# Side-chain substitutions in an antibody Fv against an HTH arsR-type domain-containing protein

The target is an HTH arsR-type domain-containing protein, represented by this sequence: MESLGNPTRLRIYRMLVRAGYDGLPVGGLQQKLDIPGSTLSHHCRNLIEAGLMTQERIGTTLVCRANYKAMSALIGYLSDECCADGACEDVREAAKA

The starting Fv has heavy (H:) and light (L:) chains, each numbered sequentially: VH: QVQLQESGPGLVKPSETLSLTCTVSGFSVSFYDWHWVRQAPGKGLEWLGVIEDDGNKYYNTPFTSRLTISVDTSKNQFSLKLSSVTAADTAVYYCAREDDYEIDHWGQGTLVTVSS VL: EIVLTQSPDFQSVTPKEKVTITCRASQSVWRQLHWYQQKPDQSPKLLIKHASTLESGIPSRFSGSGSGTDFTLTINSLEAEDAATYYCQQSFYNQATFGQGTKLEIK

The predicted pose of the binder on its target:
Amino acid sequence: MESLGNPTRLRIYRMLVRAGYDGLPVGGLQQKLDIPGSTLSHHCRNLIEAGLMTQERIGTTLVCRANYKAMSALIGYLSDECCADGACEDVREAAKA
Amino acid sequence: QVQLQESGPGLVKPSETLSLTCTVSGFSVSFYDWHWVRQAPGKGLEWLGVIEDDGNKYYNTPFTSRLTISVDTSKNQFSLKLSSVTAADTAVYYCAREDDYEIDHWGQGTLVTVSS
Amino acid sequence: EIVLTQSPDFQSVTPKEKVTITCRASQSVWRQLHWYQQKPDQSPKLLIKHASTLESGIPSRFSGSGSGTDFTLTINSLEAEDAATYYCQQSFYNQATFGQGTKLEIK
């Protein structure tokens, strides 16, 4: 996941995973990150194009959500390759957070 | 079993520094966000600050000049220092864990009295 | 600074009644609003997370609703053990905030 190699995009993705299916409005991401709106828009576009994030307009609010299908696929891929010693359980628990 | 336990002196003199430690059992301090909250006798909950799993810290505005929150990963602990205390800082102090934006575990609280 | 204003400050209630407590935020907090119960001489306990999600182990008579600025905690058939102080708390902004609390007593 090349998109998550950027520290800010990784933080955005983690914030959305933690927010669950409710997601967060784009204003919430901006406030927490304390970055310019244009910078946030750039990162969101990158995550959307990578299939990691979705946006939905609800009224006047643009709501961001993690794409859990993409997260499940990534976790499944990593778990299949590193299941030799029990580390897989910790990775799976972290992903659910 | 997740457990949080506050420890430190129960009596602190005015103008000195209040120092508390929260010992975390059942999981690593490195994977969650950690809060301090206090409650003056007969009053409501007052949020003091948080240290996040990436080391970012946020303090309630009135406390920014007096408050320090830190983590000691080797002891699985996080701590609070509140400098220049007065009688107004007498309260029960709680440490607490944040998981996915909600505070899901609280310590039992420790009363700190600021008095001569 | 985000202020959470609860209503009422205090309510004396009869068992089996429906109780409604409100929390109003001075600015939108989205759904990042949580409810805590604190019984006398005890630590707070999480009841409702993210406006409406019941925490594991909490009786189903508790429910939460709302988003944005207006939130409600409901106890559908009050039991004696529900006598406590209830707090709302927002986590939408970097600085968390608690409401002033609502104390429920049993008549």

All structures and binding outcomes described here come from computational prediction, not from measurement.

## 1. H:Y101R

The substitution H:Y101R reduces predicted binding relative to the starting design, which remains the current lead. In CDR-H3, the tyrosine lies against target helix residues M15, R18 and A19 and hydrogen-bonds to the M15 backbone. The arginine design cannot be placed reliably, so its contacts are unknown. A flexible, charged chain probably cannot reproduce the fit of the ring and its hydroxyl.

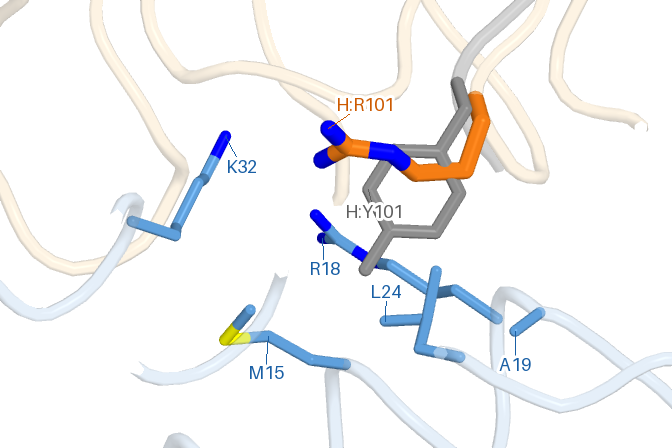
H:Y101R, with the old side chain in gray, the new one in orange, and target residues M15, R18, A19, L24 and K32 in blue. Here and below, any dashes link polar atoms that lie close in one sampled model; the text counts only contacts that most of the models share.

## 2. L:N94W

With L:N94W, the design ranks worse than the current lead and is set aside. The CDR-L3 asparagine rests against target K32, whereas the tryptophan design yields no dependable model of the complex. A rigid aromatic group may be hard to accommodate beside this helical residue.

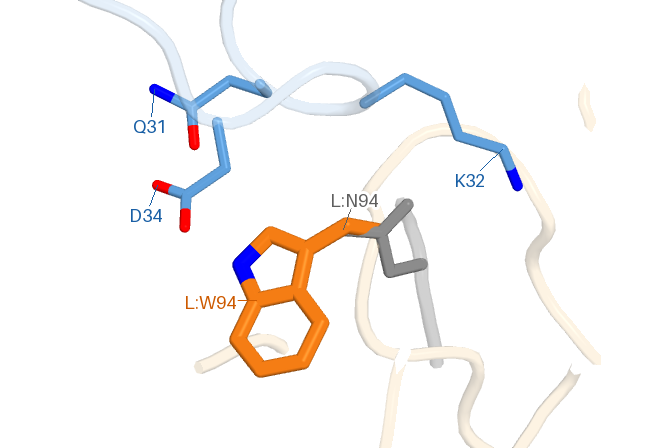
L:N94W beside target residues Q31, K32 and D34.

## 3. L:F92Y

L:F92Y brings a predicted gain, and this design becomes the current lead. The CDR-L3 phenylalanine contacts target P25 and G28. Tyrosine keeps both, also reaches target L24, and hydrogen-bonds to the G28 backbone, while its own backbone bonds to target Q31 and K32. The added hydroxyl appears to anchor a ring that already fits, which may settle the loop against the helix.

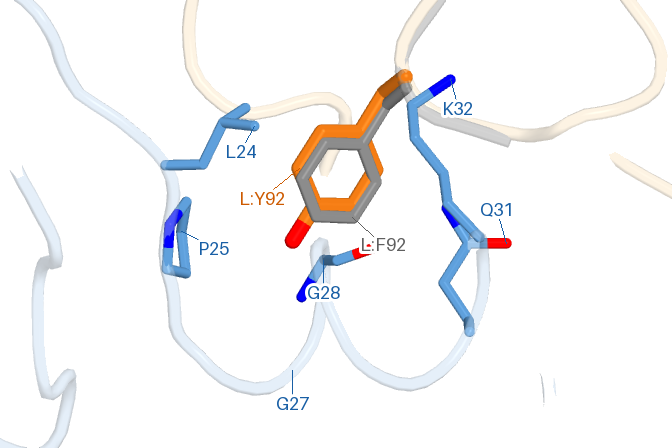
L:F92Y with target residues L24, P25, G28, Q31 and K32.

## 4. L:N94R

Predicted binding is essentially unchanged by L:N94R, so asparagine stays. In the current lead, it touches target K32 and hydrogen-bonds to that residue's backbone. Arginine preserves these interactions and adds packing and a main-chain hydrogen bond with target Q31, plus a salt bridge to target D34. The extra contacts bring no evident advantage, perhaps because ordering and desolvating a long charged side chain offsets them.

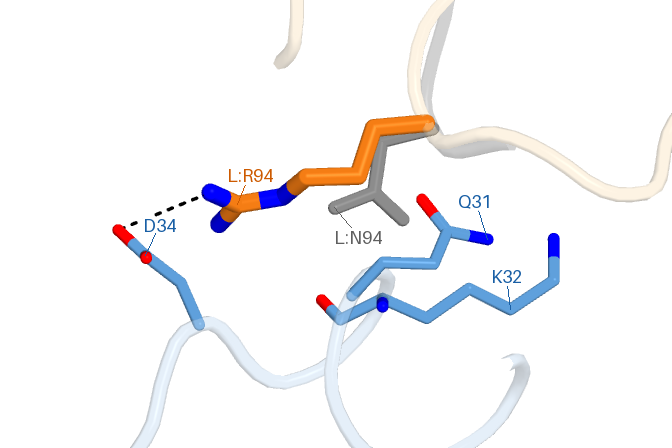
L:N94R near target Q31, K32 and D34, with the old binder superimposed on the new pose.

## 5. H:Y101W

H:Y101W causes a large predicted loss and is not carried forward. In the current lead, the tyrosine bonds to the backbone of target M15 and sits against R18 and A19; with tryptophan, the binding arrangement is uncertain. Since arginine also loses here, neither length nor aromaticity seems sufficient. The site probably depends on tyrosine's particular shape and hydroxyl position.

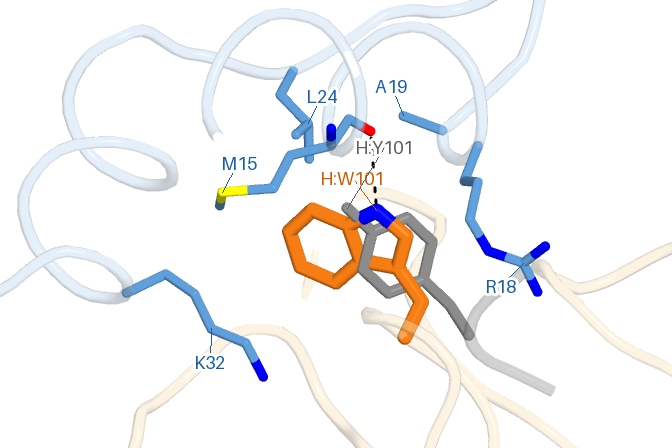
H:Y101W with target residues M15, R18, A19, L24 and K32.

## 6. L:W30Y

The L:W30Y design comes out far behind in the prediction, leaving the current lead in place. The CDR-L1 tryptophan hydrogen-bonds to the backbone of target G23 and covers P25 in the same loop and V63 on a strand. No trustworthy pose emerges for tyrosine. Its smaller ring may be unable to span loop and strand as the indole does.

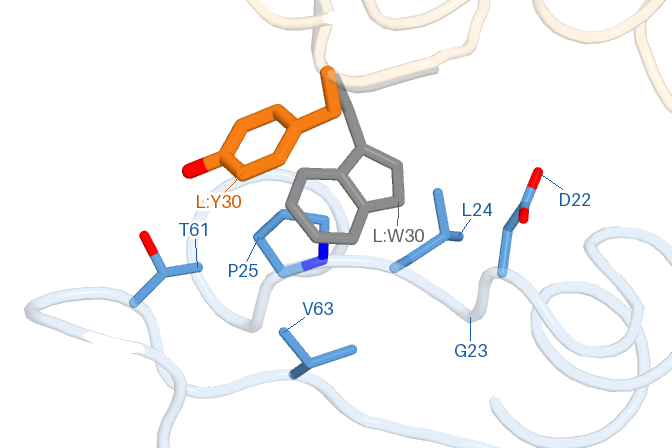
L:W30Y overlaid on the earlier design's pose, with target D22, G23, L24, P25, T61 and V63.

## 7. L:S91Y

The calculation strongly disfavors L:S91Y, and serine is retained. This CDR-L3 residue hydrogen-bonds to target K32 through its main chain. The tyrosine design cannot be positioned with confidence. Although a backbone bond needs no particular side chain in principle, a much larger one could distort the loop that presents it.

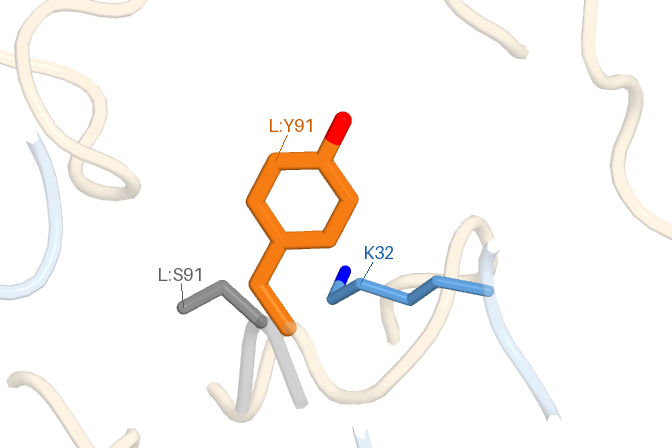
L:S91Y overlaid on the earlier design's pose, beside target K32.

## 8. H:D100R

Predicted binding is improved by H:D100R, which joins L:F92Y in the current lead. The CDR-H3 aspartate lies against target R18 and forms a salt bridge with it. Arginine gives up that bridge but stays in contact, and R18 gains a salt bridge to H:D53 in CDR-H2. Arginines can stack together when nearby carboxylates balance their charge, so this change of partners may explain why the charge reversal is favored.

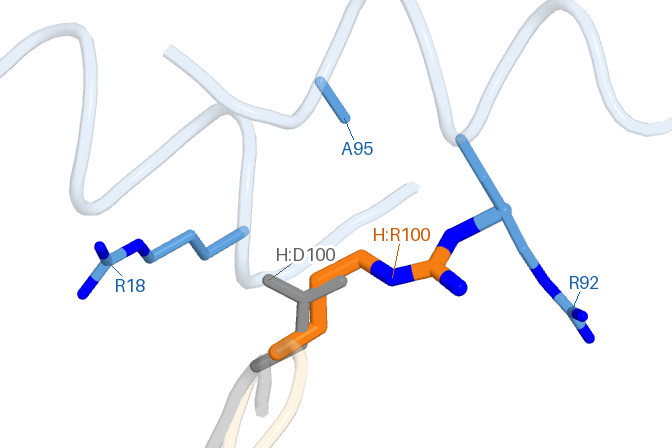
H:D100R with target residues R18, R92 and A95.

## 9. L:N94Y

L:N94Y ranks far worse than the current lead and is dropped. Asparagine contacts target K32 and bonds to its backbone, while the tyrosine design gives no reliable structure for comparison. Both aromatic replacements lose here although the long arginine is tolerated, which suggests that rigid bulk is more troublesome than length.

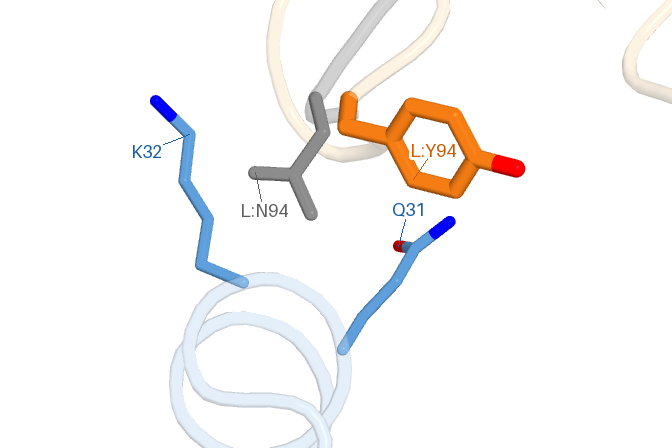
L:N94Y next to target residues Q31 and K32.

## 10. H:E102A

The design carrying H:E102A comes out ahead in the prediction and becomes the current lead. Neither glutamate nor alanine at this CDR-H3 position makes a persistent contact with the target, so the contacts do not explain the gain. An indirect effect on the loop's conformation or charge balance is possible.

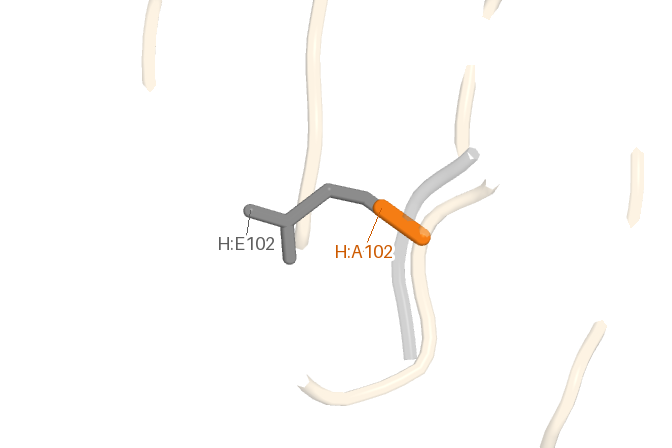
H:E102A, with no target residue close enough to be drawn.

## 11. H:N56I

H:N56I leaves predicted binding about where it was and is not adopted. Asparagine and isoleucine alike only graze target R11 from CDR-H2, although the salt bridge between H:E52 and R11 disappears in the new design. Position H:56 seems peripheral, and that bridge is either a modest contributor or compensated in some unseen way.

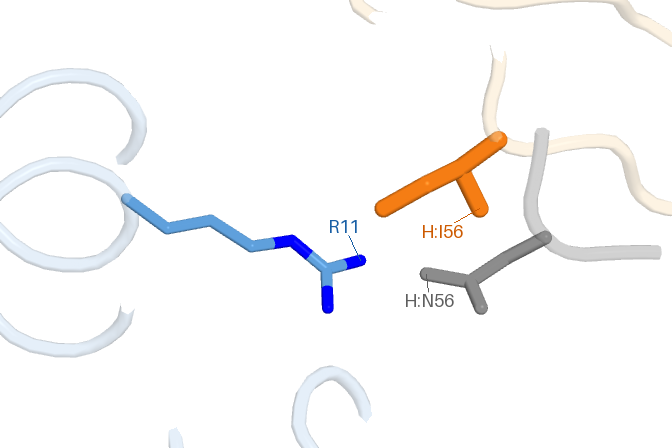
H:N56I beside target residue R11.

## 12. H:Y58H

With H:Y58H, the design ranks about level with the current lead, which keeps its tyrosine. That CDR-H2 residue hydrogen-bonds to target R11, whereas the shorter histidine has no lasting contact with the target. The bond appears to add little, as is common when water can satisfy the same polar groups.

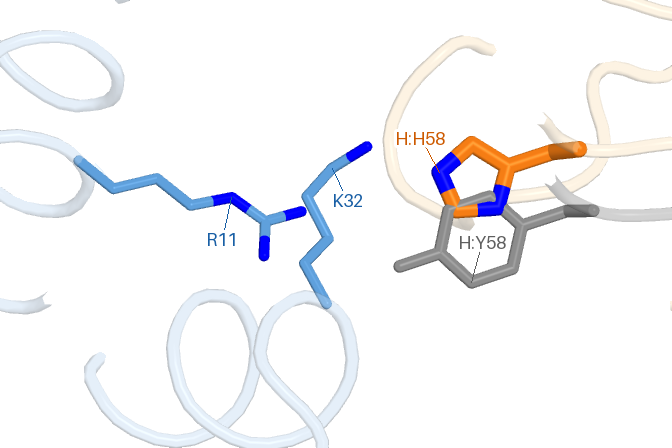
H:Y58H with target residues R11 and K32.

## 13. L:S91E

A large predicted loss follows L:S91E, and the current lead stands. Serine's main chain bonds to target K32, but the glutamate complex is too uncertain to show whether this bond survives. A nearby lysine is evidently not enough to make an acid favorable. As with tyrosine, the larger side chain may disturb the loop.

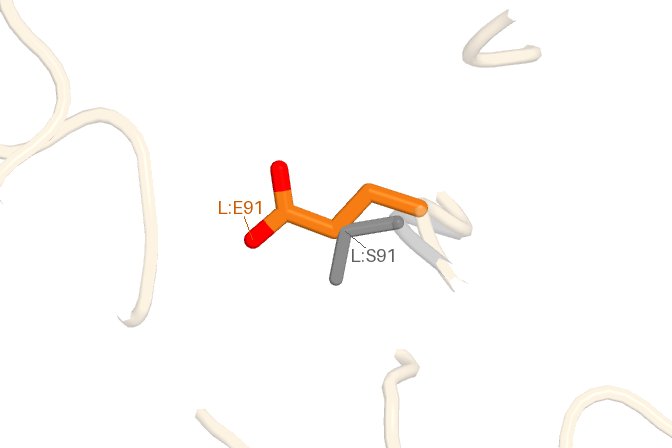
L:S91E overlaid on the earlier design's pose, with no target residue near enough to be drawn.

## 14. L:W30Y

Applied to a lead that now includes H:D100R and H:E102A, L:W30Y reduces predicted binding and is again rejected. Here tryptophan bonds to the backbone of target D22 and G23 and lies across L24, P25 and V63. Tyrosine keeps the D22 bond and rests against D22 and P25, but loses G23, L24 and V63. This supports the inference that the larger indole is needed to reach from the target's loop to its strand.

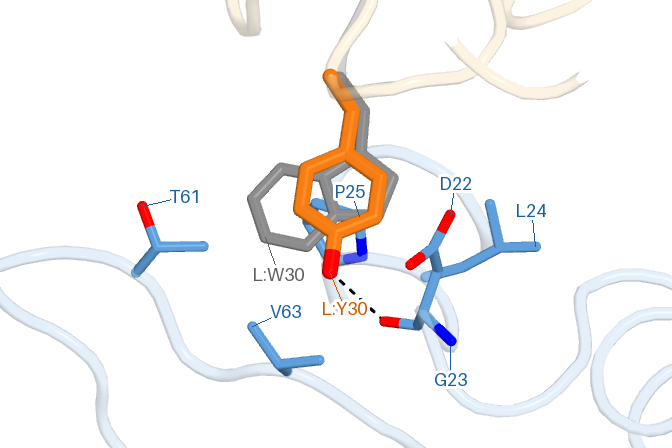
L:W30Y with target residues D22, G23, L24, P25, T61 and V63.

## 15. L:S91D

L:S91D sharply reduces predicted binding, so serine remains. Aspartate preserves the main-chain bond to target K32, but contacts shift elsewhere. H:Y101 loses its bond to the target M15 backbone and its contact with A19, while L:H50 meets A19 and H:D54 gains a salt bridge to target R14. Together with the tyrosine and glutamate results, this suggests that replacing the small serine with anything bulkier can unsettle the wider interface.

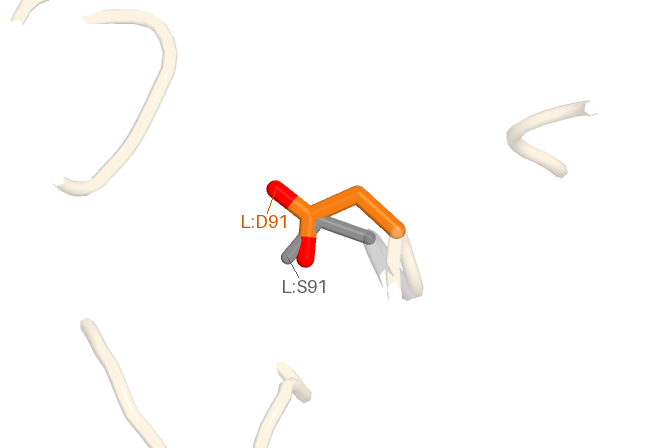
L:S91D, with the old binder superimposed on the new pose and no target residue close enough to be drawn.

## 16. L:A96R

The calculation favors L:A96R, and the substitution enters the current lead. Neither alanine nor arginine at this CDR-L3 position contacts the target consistently. Elsewhere, however, H:D54 gains a salt bridge to target R11 and L:Q32 gains a hydrogen bond to target K32. The benefit is therefore probably indirect, perhaps through the positioning of neighboring binder loops.

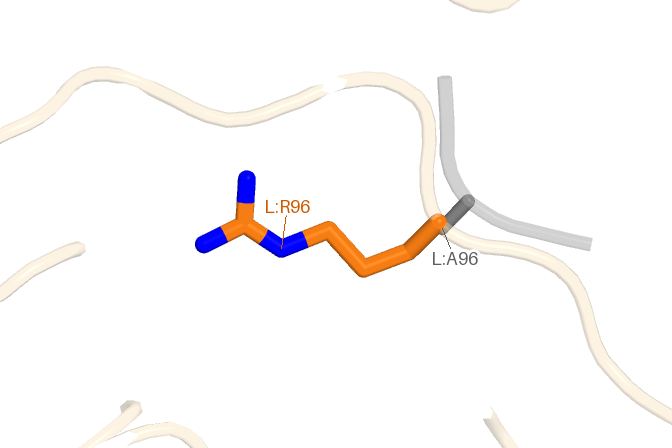
L:A96R, with no target residue near enough to appear.

## 17. L:Q32F

The L:Q32F design falls far behind the current lead in the prediction and is discarded. Glutamine in CDR-L1 hydrogen-bonds to target K32. Phenylalanine cannot make that bond and instead lies against target A19 and L24, while L:W30 loses its own contact with L24. The ring seems both to remove a polar partner from the lysine and to compete with the tryptophan.

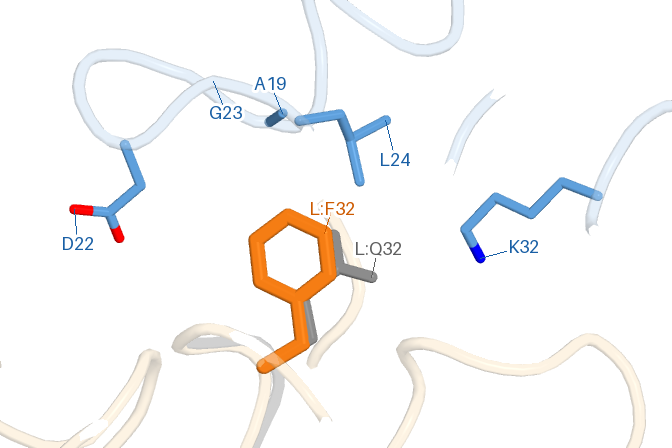
L:Q32F with target residues A19, D22, G23, L24 and K32.

## The best design and what the predictions favor

Design 16 is the best overall. It combines H:D100R, H:E102A, L:F92Y and L:A96R, and its predicted binding is greatly improved over the start, with a confidently modelled interface.

Its sequence is: VH: QVQLQESGPGLVKPSETLSLTCTVSGFSVSFYDWHWVRQAPGKGLEWLGVIEDDGNKYYNTPFTSRLTISVDTSKNQFSLKLSSVTAADTAVYYCAREDRYAIDHWGQGTLVTVSS VL: EIVLTQSPDFQSVTPKEKVTITCRASQSVWRQLHWYQQKPDQSPKLLIKHASTLESGIPSRFSGSGSGTDFTLTINSLEAEDAATYYCQQSYYNQRTFGQGTKLEIK

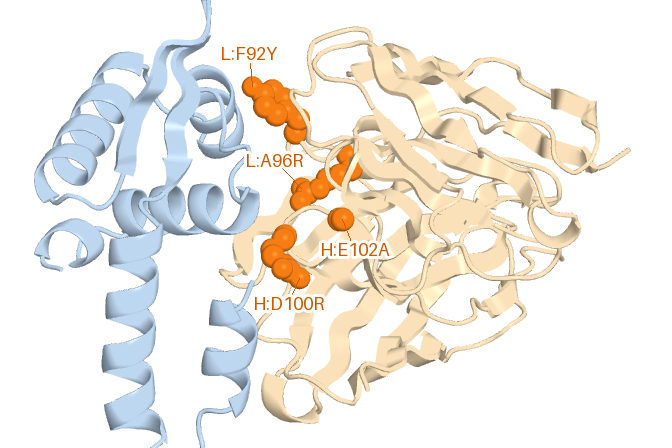
The final complex, with the target in pale blue, the binder in pale orange and the side chains that differ from the start as orange spheres.

The predictions favor a binder whose aromatic side chains both cover this target's surface and hydrogen-bond to its backbone. H:Y101 does so at target M15, R18 and A19; L:W30 across target G23 to P25 and V63; and L:Y92 at target L24, P25 and G28. The rings are not interchangeable: tyrosine is preferred to tryptophan or arginine at H:101, tryptophan to tyrosine at L:30, and tyrosine to phenylalanine at L:92.

Around target K32, the calculation prefers polar side chains: glutamine at L:32, the small serine at L:91, and asparagine at L:94, where arginine does about as well. Aromatic replacements are disfavored at all three positions, as are acids at L:91.

In the modelled complex, target R11, R14 and R18 face an acidic patch formed by H:D33, H:E52, H:D53 and H:D54, while L:R31 pairs with target D22 and L:Y93 rests against target Q31. These binder residues are not varied, so their individual importance is untested. More negative charge is not always favored, since arginine ranks above aspartate at H:100 and alanine above glutamate at H:102. Arginine is also preferred at L:96, apparently for an indirect effect, while H:56 and H:58 tolerate the substitutions tried. Overall, the predictions favor keeping the backbone-bonded rings and the polar surroundings of target K32 intact, and avoiding new contacts made at their expense.